# Tuning a nanobody against RlpA, change by change

The target is the endolytic peptidoglycan transglycosylase RlpA from Hyphomicrobiales, possibly a single domain of it: MGHRLNAAAAMIAASLAFTFSTGTASAQCGAASWYALTSKTASGERMNPAAMTAAHRSLPFGTKIKVVNKANGKSVVVRINDRGPFAKGRVLDLSKAAAQQLGFIRSGHTPVCIDRLS

The starting binder is a 120-residue nanobody: EVQLLESGGGEVQPGGSLRLSCAASGFTFSSASMSWYRQAPGKQREWVSEIASDGSTYEAESVKGRFTISRDNAKNTLYLQMSSLRAEDTAVYYCAKEDGGIPANPPAHWGQGTLVTVKP

The predicted pose of the binder on its target:
């Protein structure tokens, strides 16, 4: 008698429990660029253009963020290890490796939205 | 004026090796960070490797362990030693002078490129 109920429940619930935790925080959106300096970052790490890192104005060092390139839909995860950018309208400066994965090396700039990972 | 001239491209078999060179003039080579970029047909230009003025080297993940960037400041020459070449390495390879700054814009100074073809 209970055997058929188990199959029906699995059929409905599992497929739709892809609840990304929709953070209630608004995604920060703005322009991103990339940078090639290999000097010491604000966190004390040397900038490594091959590492998946970024500069952000205020997020704590070590914070991981998901970055979506609004022009092409590509996304990456980066760790904040530097401060800036301080220019109006720019929200993130990425390593070359991150910009390459997001597909905007040649353009140098792209619109992004960023979300902190929980 | 900044001039960059790549050479050393050609056809190779998979697993083969090539050495690219870039002759540089019109700037203080020893003070510049230099990079190799590449562009395959129908693809966006991508960063390959960089060497800073202090000699520190960096590689994109796709070429890590296979490509070695170097410089000879006495000859104003940048090199890329490529080994274990694969079909996906087929591209035009560009030498670039990196412009310092924040933000760093894409390099304003590129060579004409040298073609590397890895034949199946």
């Amino acid at each position: 008698m209970g055997h058929r109920l188990n199959a029906a429940a699995a059929m409905i619930a599992a497929s739709l429990a892809f609840t990304f935790s929709t953070g209630t925080a608004s995604a920060q959106c703005g322009a991103a660029s990339w940078y090639a300096l290999t000097s010491k970052t604000a966190s004390g790490e040397r900038m490594n253009p091959a590492a998946m890192t970024a500069a952000h104005r205020s997020l704590p060092f070590g914070t991981k963020i998901k970055v979506v390139n609004k022009a092409n839909g590509k996304s990456v995860v980066v760790r904040i290890n530097d401060r800036g950018p301080f220019a109006k309208g720019r929200v993130l400066d990425l390593s070359k490796a991150a910009a390459q994965q997001l597909g905007f090396i040649r353009s140098g700039h792209t619109p992004v939205c960023i979300d902190r990972l929980s | 004026e900044v001039q960059l001239l790549e050479s050393g491209g050609g056809e190779v078999q998979p697993g083969g090796s090539l050495r690219l060179s870039c002759a540089a003039s019109g700037f203080t080579f020893s003070s510049a960070s230099m990079s190799w970029y590449r562009q395959a047909p129908g693809k966006q230009r991508e960063w390959v490797s960089e060497i800073a003025s202090d000699g520190s080297t960096y590689e994109a993940e796709s070429v890590k362990g296979r490509f070695t960037i170097s410089r000879d400041n006495a000859k104003n020459t940048l090199y890329l030693q490529m080994s274990s070449l694969r079909a996906e390495d087929t591209a035009v390879y560009y030498c670039a002078k990196e412009d310092g700054g924040i933000p760093a814009n894409p390099p304003a100074h590129w060579g004409q490129g040298t073609l590397v073809t890895v034949k199946p």

The site combines exposed aromatic and charged residues. The binder's CDR3 loop lies over target W34, Y35 and L37, while CDR2 meets target R46. Binder E50 and E98 form salt bridges with target K96, and framework residue W47 rests against target P49, A50 and K96. Numbering runs sequentially along each chain, not by an antibody scheme.

However plausible they look, the structures and binding effects here are computed, not measured. Each variant is built on and compared with the best design so far, the incumbent.

## D to H at position 54, G to F at position 101

Q: Does this pair of changes hurt or help binding?

A: It hurts badly, by prediction. Binder D54 had a salt bridge with target R46, and binder G101 grazed target L37. The variant cannot be placed reliably on the target. Losing the charge pair is a plausible cause, though a bulky ring in place of glycine could also disturb CDR3.

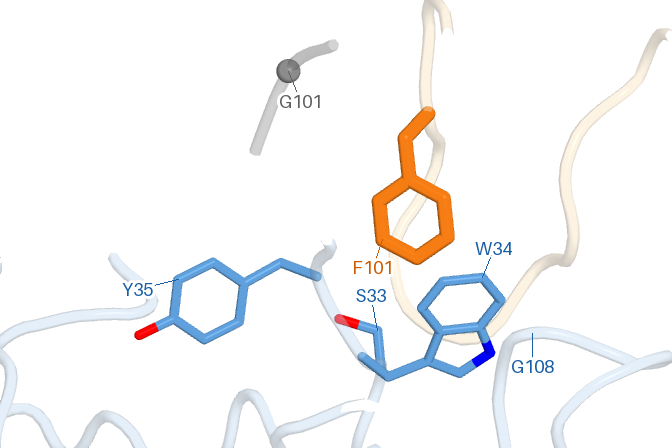
G to F at position 101, overlaid on the earlier pose near target S33, W34 and Y35, with the old residue gray, the new orange and the target blue. Here and below, any dashes link polar atoms that lie close in one sampled model; only those that persist from model to model count as bonds in the text.

## P to R at position 103, N to S at position 105

Q: What's the likely effect of these changes?

A: Likely a loss in binding. In the incumbent, P103 sits against target R90 and N105 brushes target H109. The variant has no dependable binding geometry, so contacts cannot tell us which change is responsible.

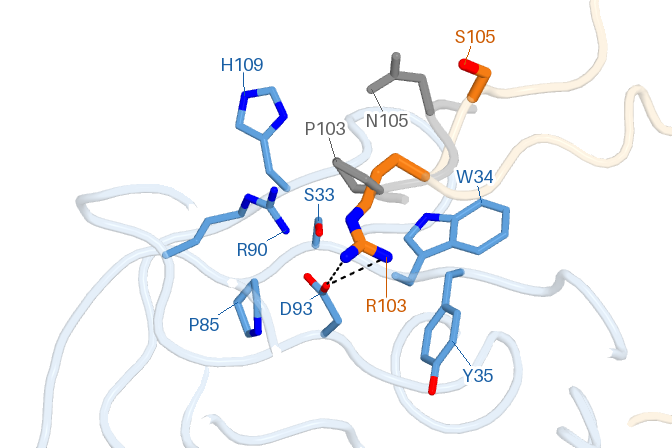
P to R at position 103 and N to S at position 105, with target Y35, R90 and H109.

## A to S at position 104

Q: With serine swapped in, does the binder hold on any differently?

A: Yes, it is predicted to hold on better, and this variant becomes the incumbent. Serine keeps alanine's packing against target Y35 and adds a hydrogen bond to the backbone of target A36. The hydroxyl seems to supply a useful bond for little extra bulk.

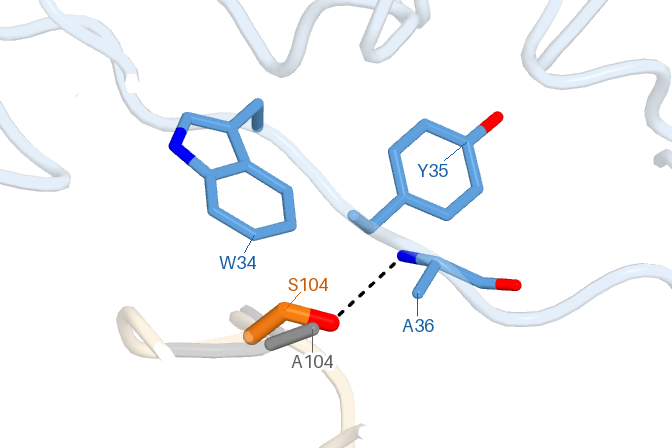
A to S at position 104, beside target W34, Y35 and A36.

## G to R at position 100

Q: Is this change likely to hurt the interaction?

A: Yes, it likely hurts a great deal. The glycine only skimmed target L37, and with arginine the binder finds no convincing placement. A long, positive side chain may suit this part of the loop poorly.

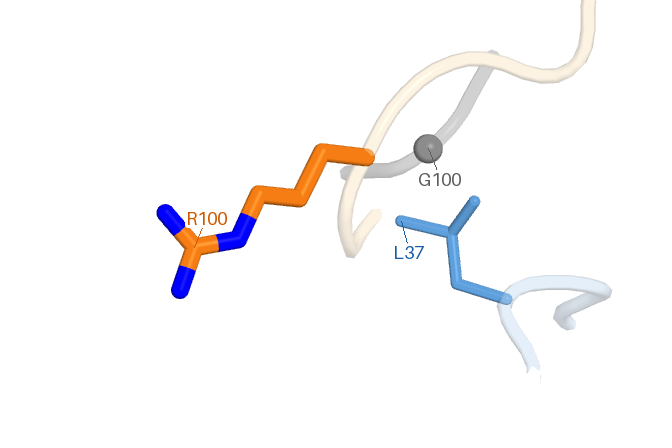
G to R at position 100, near target L37.

## G to E at position 100, N to G at position 105

Q: What happens to binding when the binder carries both changes?

A: Binding probably improves, and both are carried forward. Binder E100 skims target L37 just as glycine did, so that position can accept a side chain. Binder N105 lightly touched target W34 and H109, whereas G105 makes a backbone-to-backbone hydrogen bond with W34. Glycine may let the chains approach more closely, although neither change is tested alone.

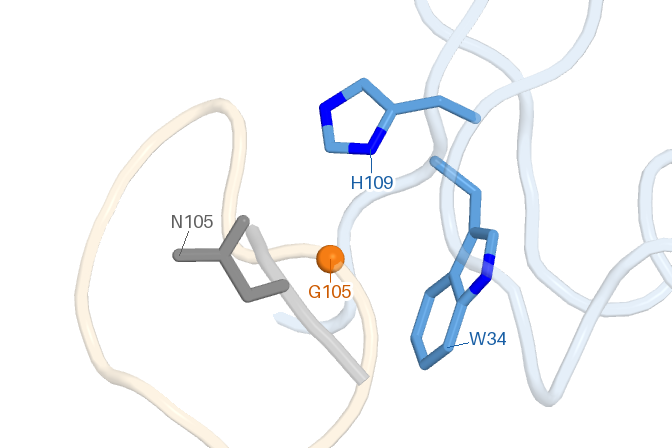
N to G at position 105, with target W34 and H109.

## E to I at position 59, G to R at position 101

Q: Does this variant lose affinity for the target?

A: Yes, predicted affinity falls. Binder position 59 stays in marginal contact with target A50. Binder G101 brushed target Y35 and L37, while arginine finds no lasting partner. These small differences do not explain the loss.

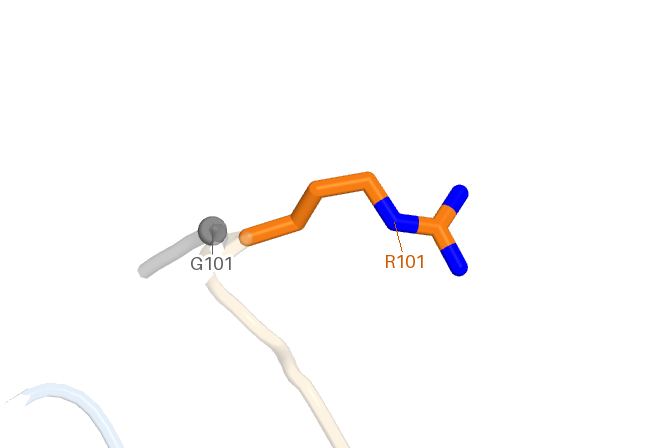
G to R at position 101, with no target residue close enough to draw.

## S to E at position 56, I to Y at position 102

Q: Do these changes help or hurt?

A: They are predicted to hurt. Binder position 56 trades its hydrogen bond with target R46 for packing. At binder position 102, tyrosine keeps contact with target Y35 and gains a hydrogen bond to target D93, but gives up isoleucine's packing on target L37. Binder Q44 also stops packing against target G103. The new bond apparently cannot cover the losses.

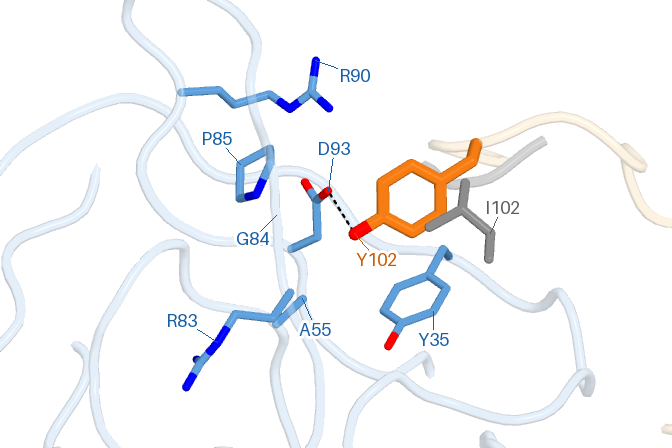
I to Y at position 102, near target Y35, R90 and D93.

## A to R at position 52, Y to A at position 58

Q: What effect should we expect from this pair?

A: Likely a large loss in binding, with no trustworthy model of the complex. Binder Y58 lay against target T38, N48 and P49 and hydrogen-bonded to R46, work that alanine is too small to do. Binder A52 grazed target T38 and R46, so arginine there could add crowding and charge repulsion.

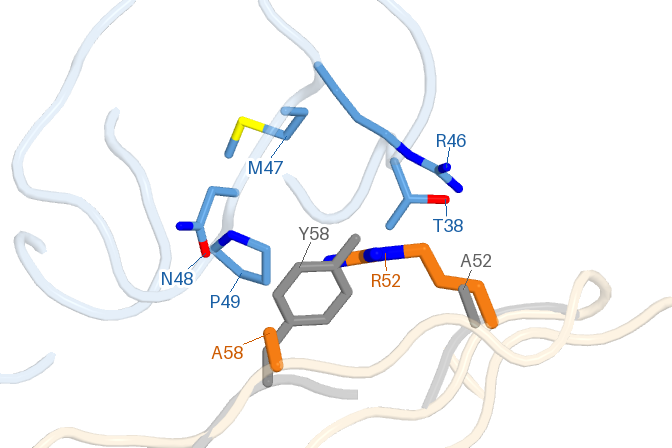
A to R at position 52 and Y to A at position 58, with target T38, R46, N48 and P49.

## D to W at position 54, P to Q at position 103

Q: If we swap these in, does the binder's hold change?

A: Yes, its predicted hold is much weaker, and its placement is uncertain. Tryptophan cannot reproduce binder D54's salt bridge to target R46. Glutamine replaces a rigid proline that rested on target S33 and R90. Either could contribute.

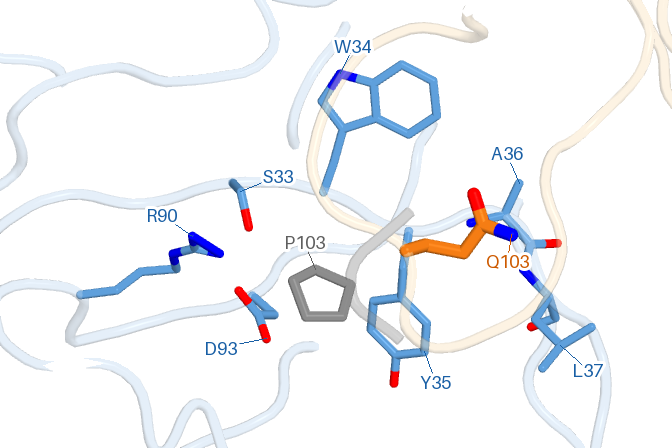
P to Q at position 103, overlaid on the earlier pose near target S33, Y35 and R90.

## P to R at position 103, G to S at position 105

Q: Are these changes likely to harm the interaction?

A: Yes, probably severely. The incumbent's P103 contacts target S33 and R90, and its G105 bonds to the backbone of target W34. Serine might disfavor the loop shape behind that bond, but the modelled complex is too uncertain to say.

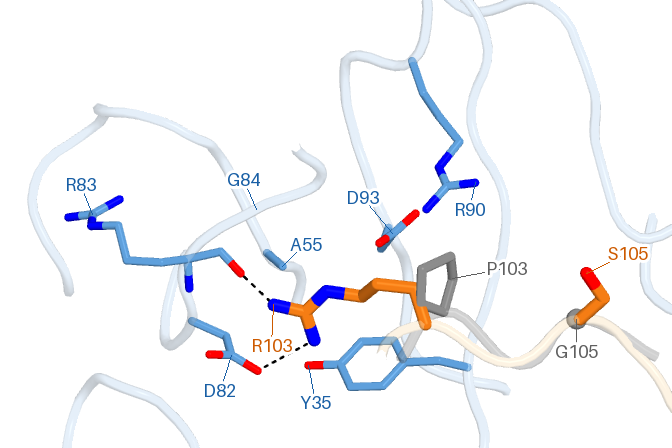
P to R at position 103 and G to S at position 105, with target Y35, D82, R90 and D93.

## D to E at position 54, P to S at position 106

Q: What happens to binding with these two changes?

A: It probably deteriorates sharply. Binder E54 keeps the negative charge but loses the salt bridge to target R46, suggesting that length matters too. Binder P106 nestled against target W34, S107 and G108, while serine only grazes target R106 and G108. Hydrogen bonds also vanish from binder S56 and Y58 to target R46, and from binder S35 to target K96.

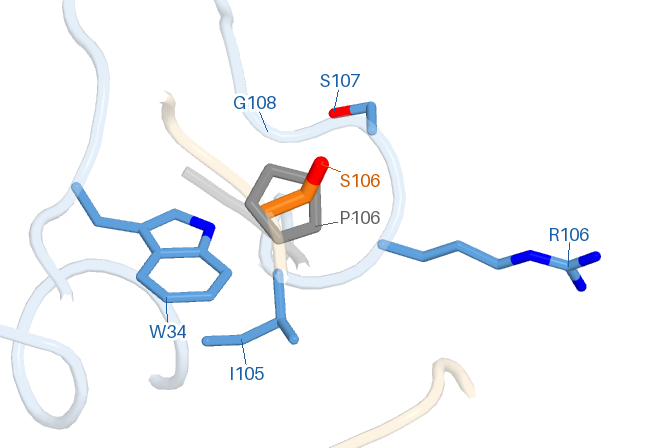
P to S at position 106, beside target W34, R106, S107 and G108.

## I to G at position 102

Q: Does the glycine variant lose affinity?

A: Yes, the computed loss is large. Isoleucine packed against target Y35 and L37, and glycine retains only a faint touch on L37. The likely cost is hydrophobic contact removed with nothing to replace it.

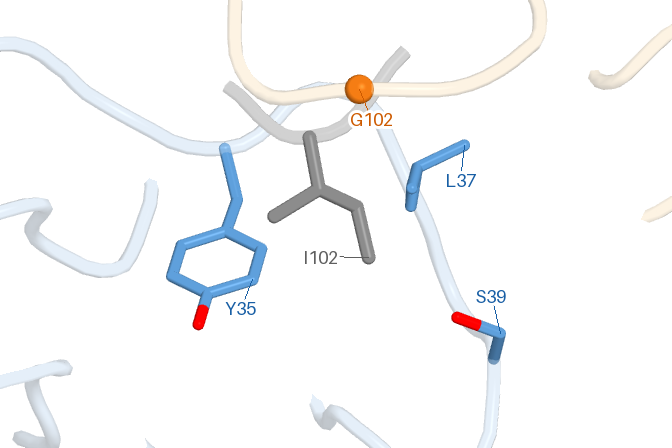
I to G at position 102, with target Y35, L37 and S39.

## D to S at position 54, S to T at position 56

Q: Does this combination hurt or help?

A: It is expected to hurt greatly. Neither new residue keeps a stable contact with the target, so the salt bridge and hydrogen bond to target R46 both go. Binder Y58 loses its bond to that arginine too, suggesting that these CDR2 residues work as a network.

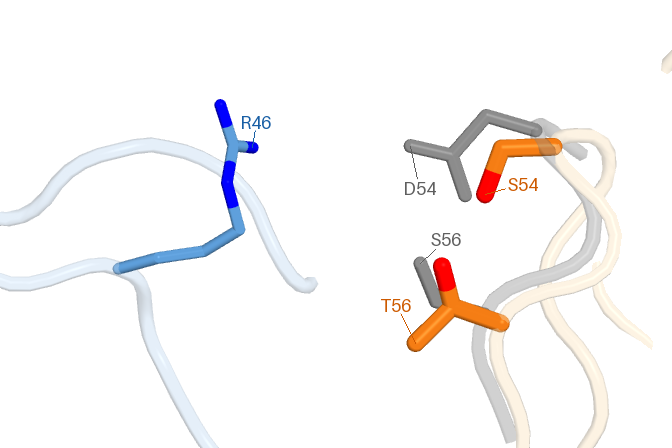
D to S at position 54 and S to T at position 56, near target R46.

## Y to L at position 58, I to Y at position 102

Q: What's the likely result of making both changes?

A: Likely a steep drop in binding, and no clear docking position emerges. At binder position 58, leucine lacks the ring that covered target T38, N48 and P49 and the hydroxyl for bonding to R46. The isoleucine that met target Y35 and L37 is replaced too, so the blame cannot be divided.

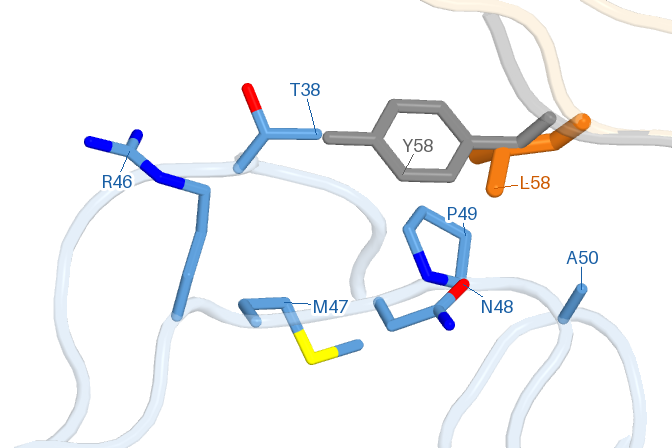
Y to L at position 58, with target T38, R46, N48 and P49.

## I to G at position 102, P to R at position 103

Q: With this pair in place, does the binder hold on differently?

A: Yes, it is predicted to hold on better, and it becomes the incumbent. Where proline rested on target S33 and R90, binder R103 forms salt bridges with target D82 and D93. It also packs against target Y35 and D93, and hydrogen-bonds to target S33, Y35 and the backbone of R83.

Binder G102 exchanges isoleucine's packing for a backbone-to-backbone hydrogen bond with target A36. Elsewhere, binder Y37 gains contact with target W34, while binder S104 loses its contacts with target Y35 and A36.

Context matters here. Glycine at 102 fared badly alone, and arginine at 103 lost out twice alongside binder I102 and S105. Glycines at 102 and 105 may give the loop the freedom to seat arginine against the acidic residues, repaying the lost packing.

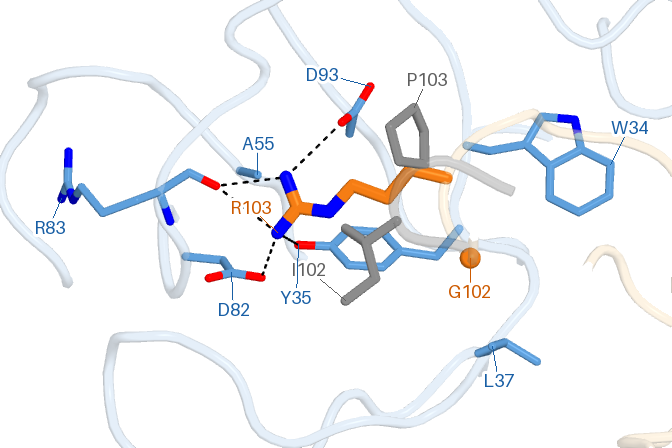
I to G at position 102 and P to R at position 103, with target Y35, D82, R83 and D93.

## P to H at position 106

Q: Is histidine here likely to hurt the interaction?

A: Yes, it likely hurts a lot. Proline fitted against target W34, S107 and G108, whereas histidine hardly reaches W34. Contacts gained by binder Y37 with target K96, and by binder G105 and P107 with target W34, do not compensate. Proline's compact, rigid ring seems well matched to this surface.

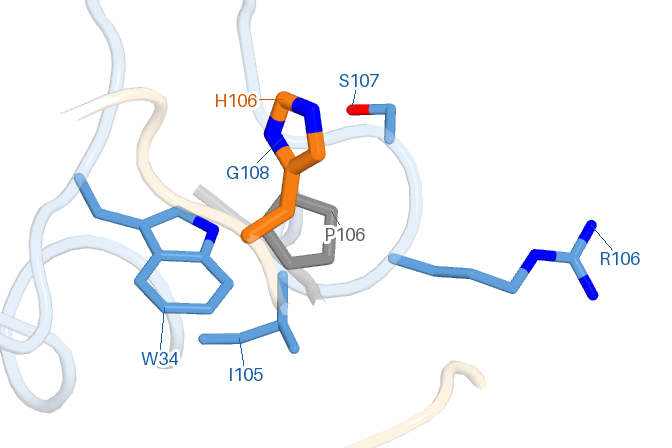
P to H at position 106, beside target W34, S107 and G108.

## S to E at position 56

Q: What happens to binding when this change comes alone?

A: Binding probably stays level, and the incumbent keeps its serine. A hydrogen bond to target R46 gives way to packing against it, with no salt bridge despite the opposite charges. This hints that tyrosine at 102 drove the earlier paired loss, though CDR3 has since changed.

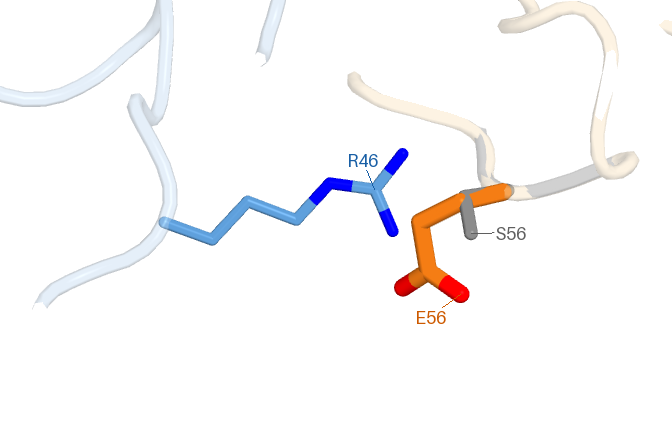
S to E at position 56, near target R46.

## R to H at position 103

Q: Does the histidine variant lose affinity?

A: Yes, predicted affinity drops steeply. Histidine still packs against target Y35 and D93 and hydrogen-bonds to D93, but both salt bridges disappear. So does the backbone bond between binder G102 and target A36. Shorter and mostly uncharged, histidine appears unable to span the two target aspartates.

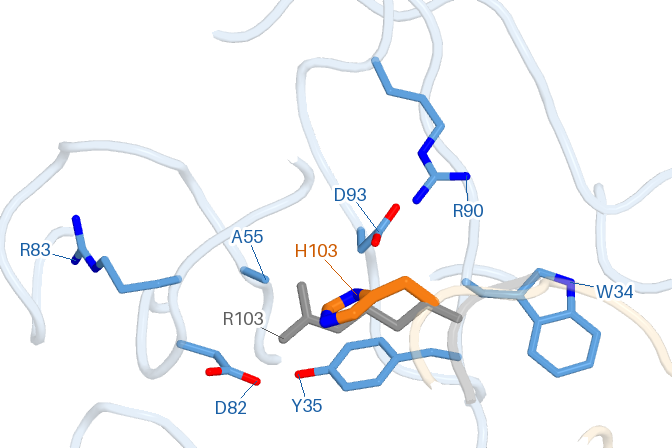
R to H at position 103, with target Y35, D82, R83 and D93.

## The resulting design

The best design overall carries G to E at position 100, I to G at position 102, P to R at position 103, A to S at position 104 and N to G at position 105, all in CDR3. Its predicted binding is far better than the start's, and its interface is modelled with confidence.

Its sequence is: EVQLLESGGGEVQPGGSLRLSCAASGFTFSSASMSWYRQAPGKQREWVSEIASDGSTYEAESVKGRFTISRDNAKNTLYLQMSSLRAEDTAVYYCAKEDEGGRSGPPAHWGQGTLVTVKP

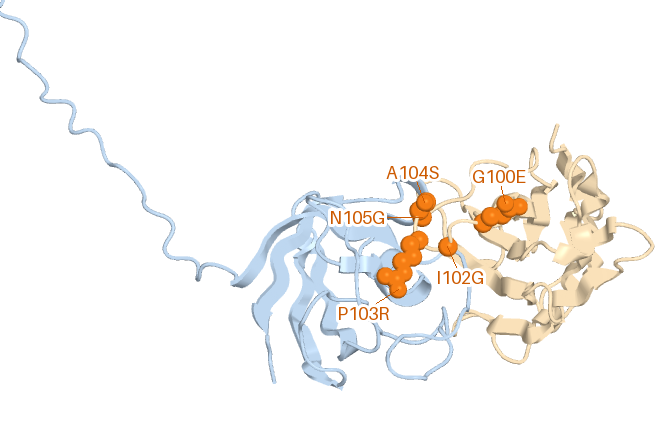
The whole final complex, with the target pale blue, the binder pale orange and side chains that differ from the start as orange spheres.

## What this target wants from a binder

In CDR3, the predictions favor a long, positive arginine at binder position 103, reaching target D82 and D93. They favor it together with glycines at 102 and 105, whose backbones bond to target A36 and W34, and with proline at 106 against target W34, S107 and G108. Binder S104 helped when introduced but later lost its contacts, and the contribution of binder E100 is unresolved.

In CDR2, they favor a short, acidic aspartate at 54 and an aromatic, hydrogen-bonding tyrosine at 58 around target R46, although both were only changed alongside other positions. Position 56 accepts serine or glutamate. Binder E50 and E98 pair with target K96, and framework Y37 and W47 supply aromatic packing, but none of these four was varied.

The predictions argue against disturbing the network around target R46, replacing binder P106, or putting arginine at binder position 100 or histidine at 103. They also discourage stripping the side chain from binder position 102 on its own: glycine there pays off only in the variant that also brings arginine to 103.